Mutating a nanobody against a ubiquitin-like protein

Our target is a ubiquitin-like domain-containing protein from the Lymnaeoidea, a group of freshwater snails, and we may be looking at just one domain of it. The site lies where a helix runs alongside a strand, presenting both hydrophobic and acidic side chains.

Here is the target: MMSGDAVRYCRIEFHCQINQRTISLHQADCGTLTRIMNLKKDLENVFGLPPDQQEWYIREIQLHNEQNLQYYGIKDNSGNRNPFKIFVKNR

And here is our starting nanobody: QVQLQESGGGLVQPGGSLRLSCAASGFISDYYIMRWYRQAPGEEREFVAFIMLAYNLTNYADSVKGRFTISRDNGKNTLYLQMNSLKPEDTAVYFCVASTRSGNKSWGQGTQVTVSS

Co-folded model of the target and the binder:
Amino acid sequence: MMSGDAVRYCRIEFHCQINQRTISLHQADCGTLTRIMNLKKDLENVFGLPPDQQEWYIREIQLHNEQNLQYYGIKDNSGNRNPFKIFVKNR
Amino acid sequence: QVQLQESGGGLVQPGGSLRLSCAASGFISDYYIMRWYRQAPGEEREFVAFIMLAYNLTNYADSVKGRFTISRDNGKNTLYLQMNSLKPEDTAVYFCVASTRSGNKSWGQGTQVTVSS
């Protein structure tokens, strides 16, 4: 029997700035309770940026490494999926 | 260490479709990235597609975007490559590869795909 403590995921659309005029898009199912630093480490090769050069934003709010997505109000969006958008800037 | 076995290759006409399978034994849930590569005679191996299993994140070589789809059957530890609108330049031996977070790789033996009239 599945318990109620299964890992919670949400669909994220990352808008990763490659240069001033080019943004790459990547969709992923991300654990909402995973520390953002760990997500950055796993996605380093997708973005081509080491974690310390990845700045993540929701609108104007910068996401900090020691927090998780749930802290910023990003929760399980299963069902009809509108992915949450996160912008990744190269610092 | 996991053993990988590809299947589903064969001879197909241009414009046709094939679905490759990569059956895995062992610890597929531990793999960080699974990939398809291909190698034509006299050429180096070429990246085709990958999936990061934990993230359900897929990526494709430009030459196959829109025509190929990588996917997985969670219940059977099988990786798939659906190949549509096949072209003669897709002719190659196709390999699946599983990589752990520590960088260890397991390669399949390959399956031949031939696209010819």
């Amino acid at each position: 029997m599945m318990s109620g403590d299964a890992v919670r995921y949400c669909r994220i659309e990352f808008h990763c700035q490659i240069n001033q005029r080019t943004i790459s898009l990547h969709q992923a199912d991300c654990g909402t309770l995973t520390r953002i630093m760990n997500l950055k480490k796993d996605l380093e090769n997708v973005f081509g940026l080491p974690p310390d050069q990845q700045e993540w934003y929701i609108r104007e709010i910068q996401l900090h490494n020691e927090q998780n997505l749930q802290y910023y109000g990003i929760k399980d969006n299963s069902g009809n999926r509108n992915p949450f958008k996160i912008f990744v800037k190269n610092r | 260490q996991v053993q990988l076995q590809e299947s589903g290759g064969g001879l197909v006409q241009p414009g046709g479709s094939l679905r490759l399978s990569c059956a895995a034994s062992g610890f597929i849930s531990d793999y960080y990235i699974m990939r398809w590569y291909r190698q034509a005679p006299g050429e180096e191996r070429e990246f085709v597609a990958f999936i990061m299993l934990a993230y359900n994140l897929t990526n494709y070589a430009d030459s196959v975007k829109g025509r190929f789809t990588i996917s997985r059957d969670n219940g059977k530890n099988t990786l798939y490559l659906q190949m549509n609108s096949l072209k003669p330049e897709d002719t190659a031996v196709y390999f699946c590869v599983a990589s752990t977070r520590s960088g260890n790789k397991s390669w399949g033996q390959g399956t031949q795909v031939t696209v010819s009239s």

We number residues sequentially along each chain, without an antibody numbering scheme. Every structure and outcome here is computed, so we are discussing predictions of binding, with nothing measured.

At the start, the binder's CDR2 spans helix and strand. Its Y55 lies against the target's A28, C30 and L39 and hydrogen-bonds to D29 and D42. Binder M52 touches target D42 and L43, binder L57 touches target A28 and V46, and binder N56 has a backbone hydrogen bond to target R11. From CDR1, Y32 hydrogen-bonds to the backbone of D42, and from CDR3, R101 forms a salt bridge with its side chain.

Mutations are always in the binder. Each mutant is built on and compared with the best design so far, which we call the reference.

1. With G26Y, M52K and Y55V, predicted binding is improved. The binder shifts: K52 hydrogen-bonds to the backbone of target D42, which methionine's side chain cannot do, and the smaller V55 leaves the strand to sit against target D42 and L43. Binder N56 lets go of R11, and L57 loosens from A28 and V46. In exchange, binder F27 meets target V7, and the backbones of L53 and A54 bond to target Y9 and G31. Y26 makes no lasting contact. We cannot divide the credit, and all three mutations enter the reference.

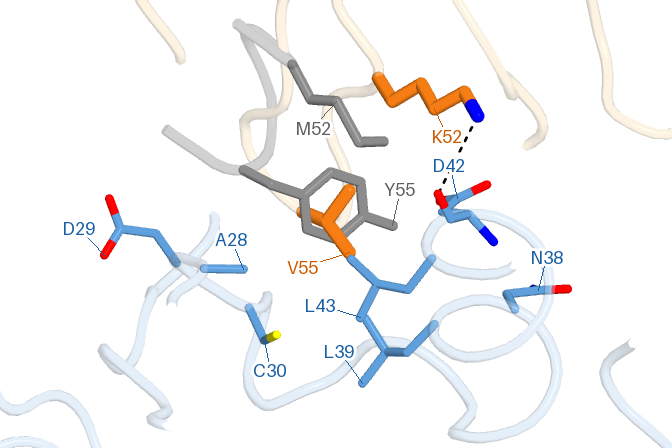
Y55V and M52K near target D29, D42 and L43, with old side chains in gray, new ones in orange and target residues in blue. Here and below, any dashes link polar atoms that lie close in one sampled model; the text counts only contacts that most of the models share.

2. Y31I with R101L is predicted to impair binding severely. The model cannot place this mutant reliably. Binder Y31 has no steady contact to lose, but R101 lies against target N38 and pairs with D42. Leucine offers that carboxylate neither charge nor a hydrogen bond, which may explain the result.

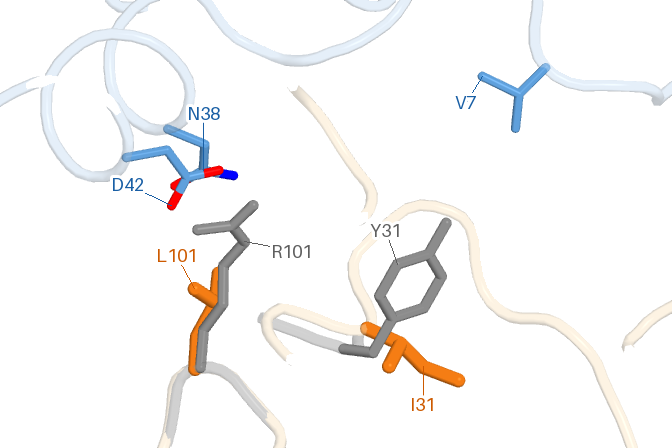
R101L and Y31I laid onto the reference pose, with target V7, N38 and D42.

3. The mutant carrying I28V, A54F and R101Y is expected to be a much weaker binder. In CDR2, F54 keeps the backbone bond to target G31 and the contact with T34, and adds V7. Y101 trades the salt bridge with target D42 for a hydrogen bond, while V28 stays out of contact. The pose moves, and binder F27 leaves V7. These contacts alone do not tell us which mutation is costly.

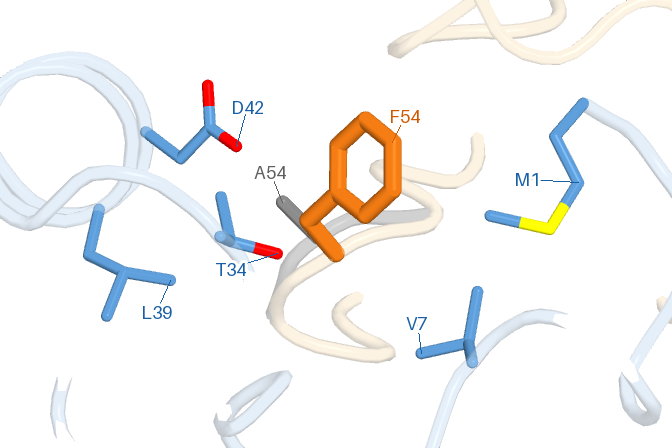
A54F with target V7, T34, L39 and D42.

4. Now take I28V and A54F alone: predicted binding is greatly improved. F54 again reaches target V7 and T34, and although binder F27 leaves V7, framework residue N74 now touches target A6 and hydrogen-bonds to the V7 backbone. Since V28 makes no steady contact, the likelier source of the gain is the phenyl ring covering nonpolar surface that alanine cannot reach. Both mutations join the reference. Only R101Y separates this mutant from the previous one, so in this background it is predicted to be deleterious.

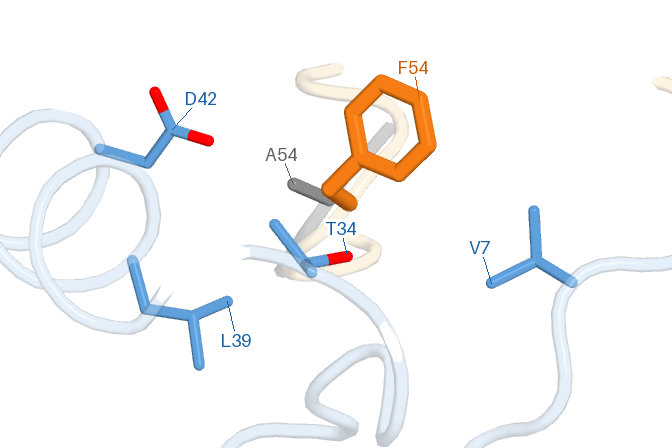
A54F beside target V7, T34, L39 and D42.

5. F27L and L57W together are predicted to be strongly deleterious, and no convincing complex emerges. In the reference, binder F27 rests on target G4, and L57 only grazes A28, L43 and V46. Tryptophan may be too bulky at this edge, or the loss of the CDR1 ring may matter.

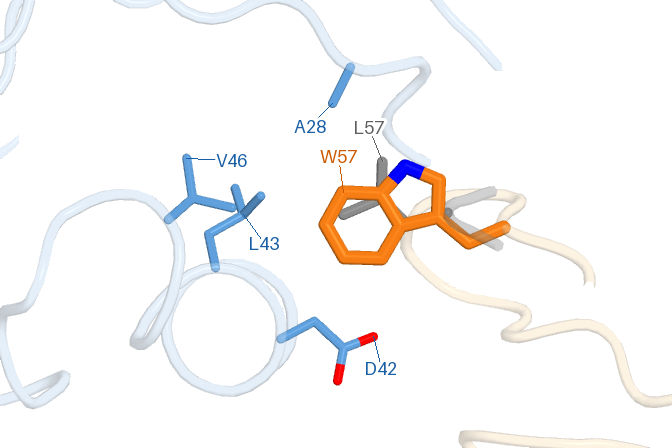
L57W with target A28, D42, L43 and V46.

6. For Y26H, F27V and F54W, predicted binding is sharply reduced. H26 and V27 both touch target M2, near the N terminus. W54 keeps G31 and T34 but exchanges V7 for N38, and binder N74 loses its hold on A6 and V7. The larger ring seems to fit differently, though the CDR1 mutations may share the blame.

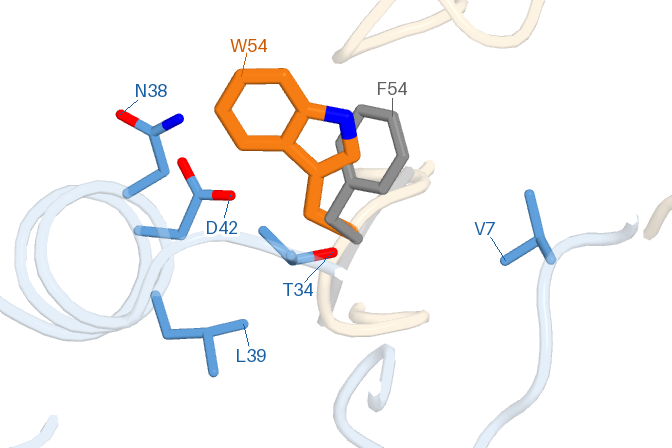
F54W among target V7, T34, N38, L39 and D42.

7. Y26Q plus Y32K is expected to give a far weaker binder. Binder Y26 has no steady contact, and Y32 by now only brushes target D42. Lysine beside an aspartate sounds attractive, yet the model finds no dependable binding mode. The contacts do not explain this result.

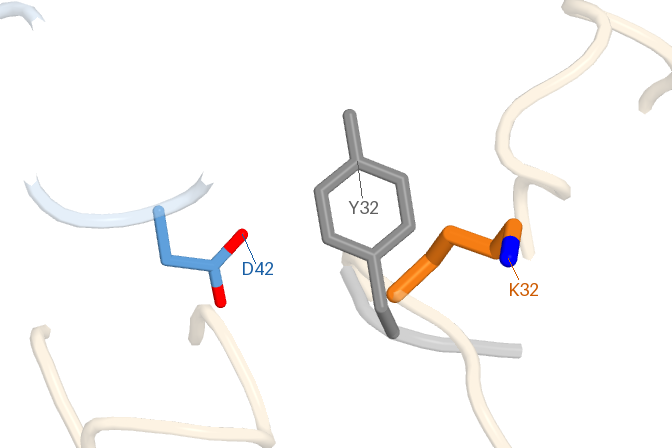
Y32K and target D42.

8. Y32N with K52F is predicted to impair binding. N32 gains a hydrogen bond to target D42, while F52 still touches that residue but loses lysine's bond to its backbone. A plausible reading is that the loss at position 52 outweighs any gain at 32. We keep neither mutation.

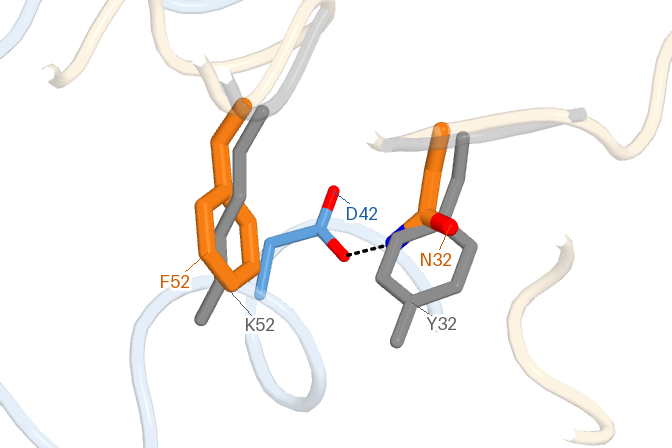
K52F and Y32N around target D42.

9. When we combine F54Y and R101I, predicted binding is heavily reduced, and the placement becomes uncertain. Isoleucine cannot replace arginine's salt bridge with target D42, and tyrosine adds a hydroxyl to the ring lying against V7 and T34. Either could be responsible.

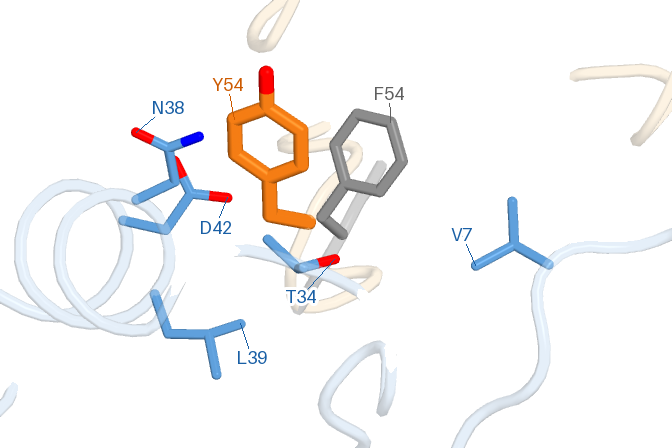
F54Y with target V7, T34, N38, L39 and D42.

10. The Y32N, R101Y mutant is expected to be a stronger binder. N32 hydrogen-bonds to target D42. Y101 does too, in place of the salt bridge, and its ring lies along the helix against N38, K41 and D42. Notice that this mutant differs from mutant 3 only by Y32N, so the merit of Y101 depends on what sits at position 32. Perhaps two tyrosines crowd each other near D42, whereas asparagine leaves room. Both mutations go into the reference.

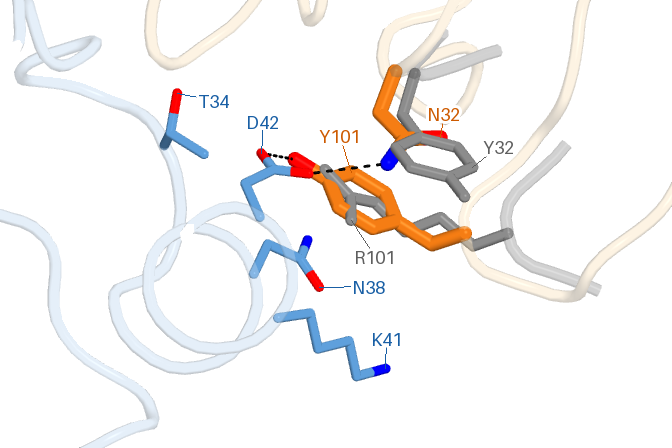
R101Y and Y32N with target T34, N38, K41 and D42.

11. L53Y, V55T and Y101H are together predicted to be highly deleterious. We have no trustworthy structure, so we reason from the reference. Threonine puts a hydroxyl where V55 meets target D42 and L43, histidine has less reach along the helix than Y101, and a ring at 53 might disturb the backbone bond to target Y9.

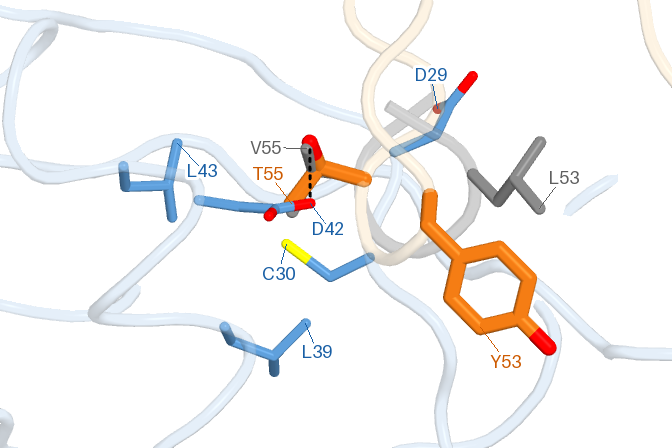
V55T and L53Y with target D29, C30, L39, D42 and L43.

12. With K52M and Y101F, predicted binding is again much reduced, and the model settles on no clear arrangement. Both mutations roughly preserve size, but each removes a group that hydrogen-bonds to target D42: the lysine amine and the tyrosine hydroxyl. That suggests shape alone is not enough here.

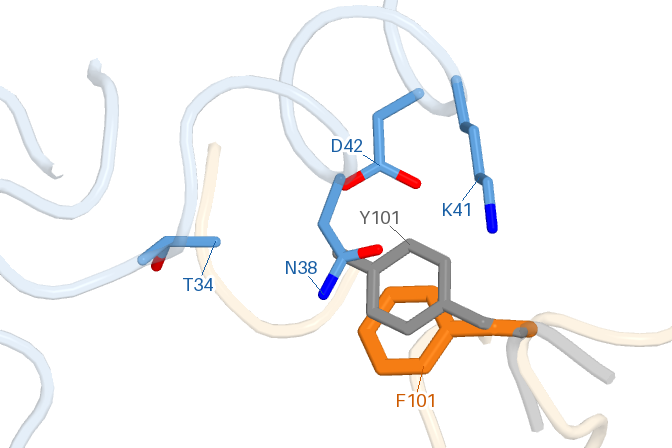
Y101F superimposed on the reference pose, with target T34, N38, K41 and D42.

13. F54D and N56D are predicted to impair binding drastically, leaving the complex poorly defined. Binder N56 normally lies against target Y9 and hydrogen-bonds to D29, which would probably repel an aspartate. At position 54, a charge replaces the ring covering target V7 and T34.

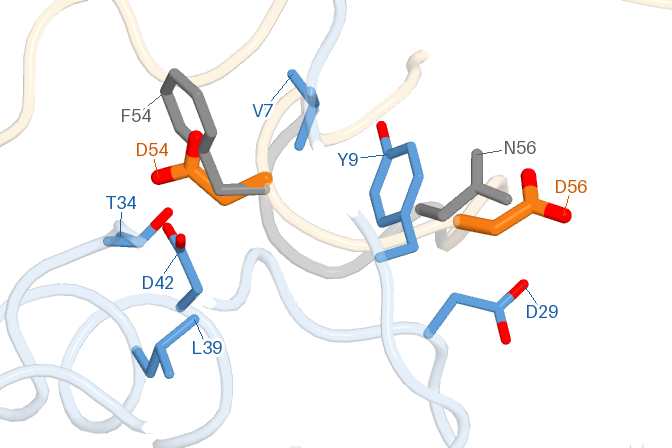
F54D and N56D laid onto the reference pose, with target V7, Y9, D29, T34 and D42.

14. Pairing F54W with Y101S yields what is expected to be a much weaker binder. As in mutant 6, tryptophan leaves target V7 for the helix, here touching N38 and D42. S101 hardly reaches D42 and gives up N38 and K41. Binder V55 gains target L39, but N56 loses its bond to D29 and N74 its side-on contact with V7. The new contacts apparently do not make up for these losses.

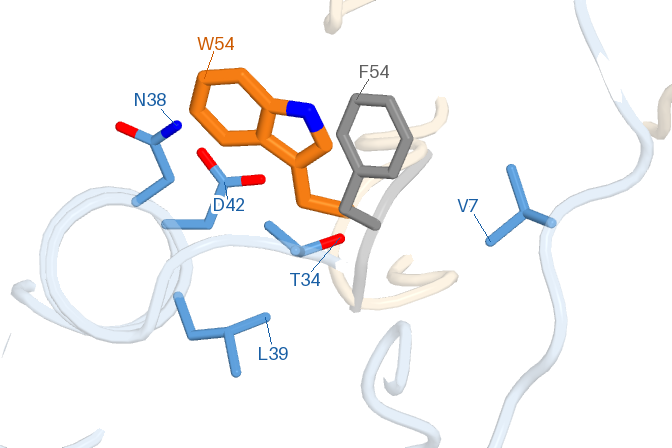
F54W next to target V7, T34, N38, L39 and D42.

15. V55Y and Y101R restore two starting residues, and predicted binding is greatly reduced. The model offers no reliable docking. Tyrosine 55 fitted the original pose, but the binder has since shifted, and the space valine occupies against target D42 and L43 may be too small for it. Arginine also gives up the ring lying along the helix.

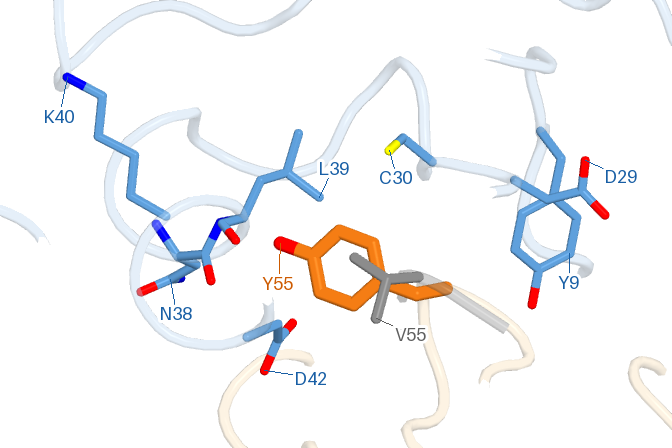
V55Y overlaid on the reference pose, with target Y9, D29, C30, L39 and D42.

16. F54A with N56G is predicted to be very deleterious. A54 retains the backbone bond to target G31 and still touches T34, but falls short of V7, while G56 has only a glancing contact with D29. The binder moves, bringing its R72 and N74 against target Y9. N74 leaves A6 and V7, and N32 loses its bond to D42. These CDR2 side chains thus seem to support contacts well beyond their own.

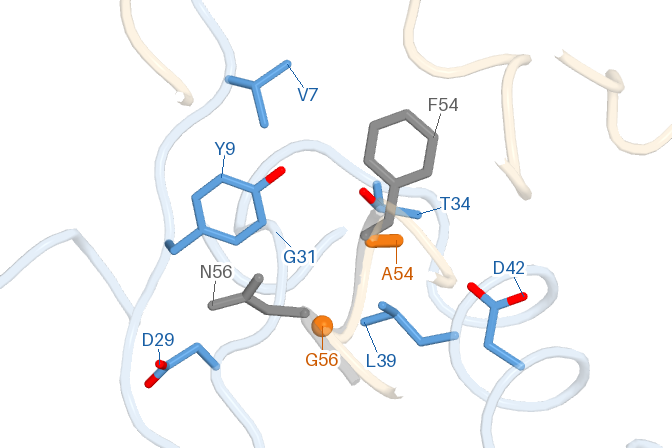
F54A and N56G with target V7, Y9, D29, G31 and T34.

17. The L53I, F54L mutant is expected to be a far weaker binder, with no credible placement. Both mutations stay hydrophobic. Still, branching near the backbone at 53 might disturb its bond to target Y9, and leucine at 54 lacks the flat ring that spans V7 and T34.

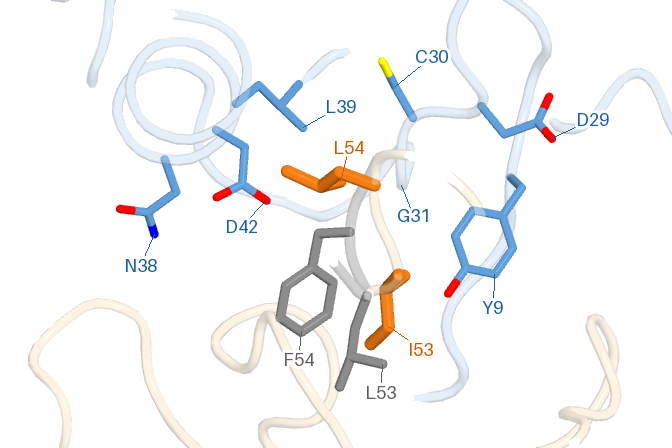
F54L and L53I with target Y9, D29, C30, G31 and L39.

18. F54A and Y101R are predicted to impair binding substantially. R101 recovers the salt bridge with target D42 and keeps N38, but not K41. A54 misses target V7, and binder N74 no longer rests against it. Binder N32 loses its bond to D42, as in the other F54A mutant. The salt bridge evidently does not compensate.

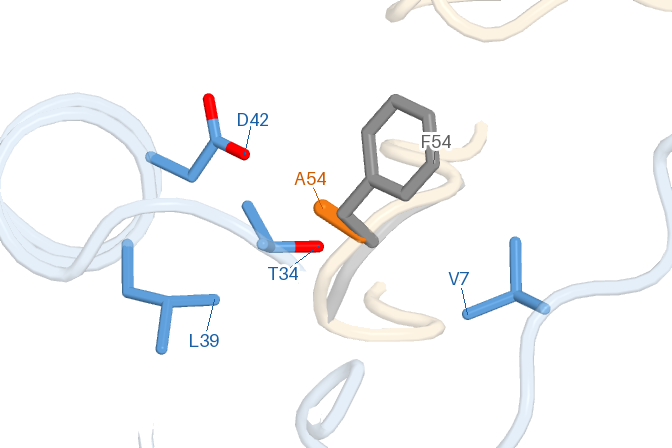
F54A near target V7, T34, L39 and D42.

19. For K52Y and Y101Q, predicted binding is steeply reduced, and the binder's position is unresolved. Both new side chains can donate hydrogen bonds. But a rigid tyrosine may not reach the backbone of target D42 as lysine does, and glutamine has no ring to lay against N38 and K41.

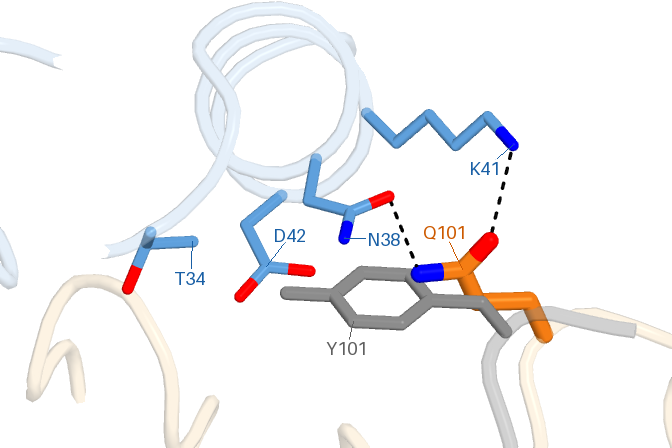
Y101Q placed on the reference pose, with target T34, N38, K41 and D42.

Our best design is therefore mutant 10, carrying G26Y, I28V, Y32N, M52K, A54F, Y55V and R101Y. Its interface is modelled with confidence, and it is expected to be a much stronger binder than the starting nanobody.

Its sequence is: QVQLQESGGGLVQPGGSLRLSCAASYFVSDYNIMRWYRQAPGEEREFVAFIKLFVNLTNYADSVKGRFTISRDNGKNTLYLQMNSLKPEDTAVYFCVASTYSGNKSWGQGTQVTVSS

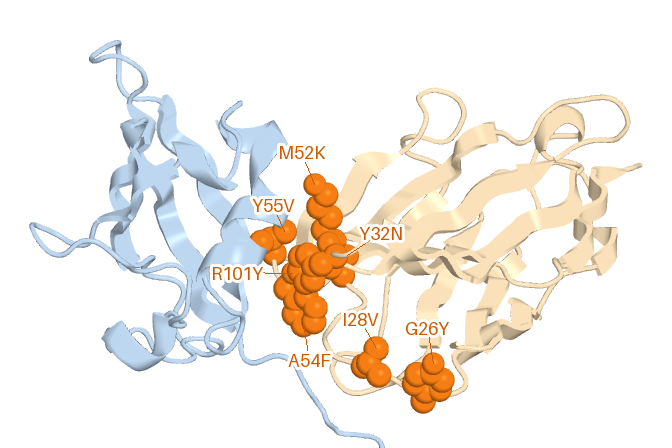
The final complex, with the target in pale blue, the binder in pale orange and side chains that differ from the start as orange spheres.

So what does this target want? Since mutations came in groups, our assignments to single positions are inferences. On the helix, the predictions favor surrounding target D42 with hydrogen-bond donors: a compact asparagine at binder position 32, a lysine at 52 reaching the backbone, and a tyrosine at 101 that also covers N38 and K41. That tyrosine is favored together with N32; with Y32 in place, arginine does better. A small hydrophobic valine at 55 sits against D42 and L43.

Beside the helix, the predictions favor phenylalanine at binder position 54, spanning target V7 and T34, and a neutral asparagine at 56, bonding to D29. Backbone hydrogen bonds from binder L53 to Y9 and from F54 to G31 hold CDR2 in place, while framework N74 and G75 engage the target's N-terminal stretch from G4 to V7.

The predictions argue against larger, smaller or more polar replacements for F54, an acid facing target D29, bulk at 55 in this pose, and side chains at 52 or 101 that cannot hydrogen-bond to D42. They also favor judging neighboring positions together, because the same mutation can be predicted to hurt in one background and be part of an improvement in another.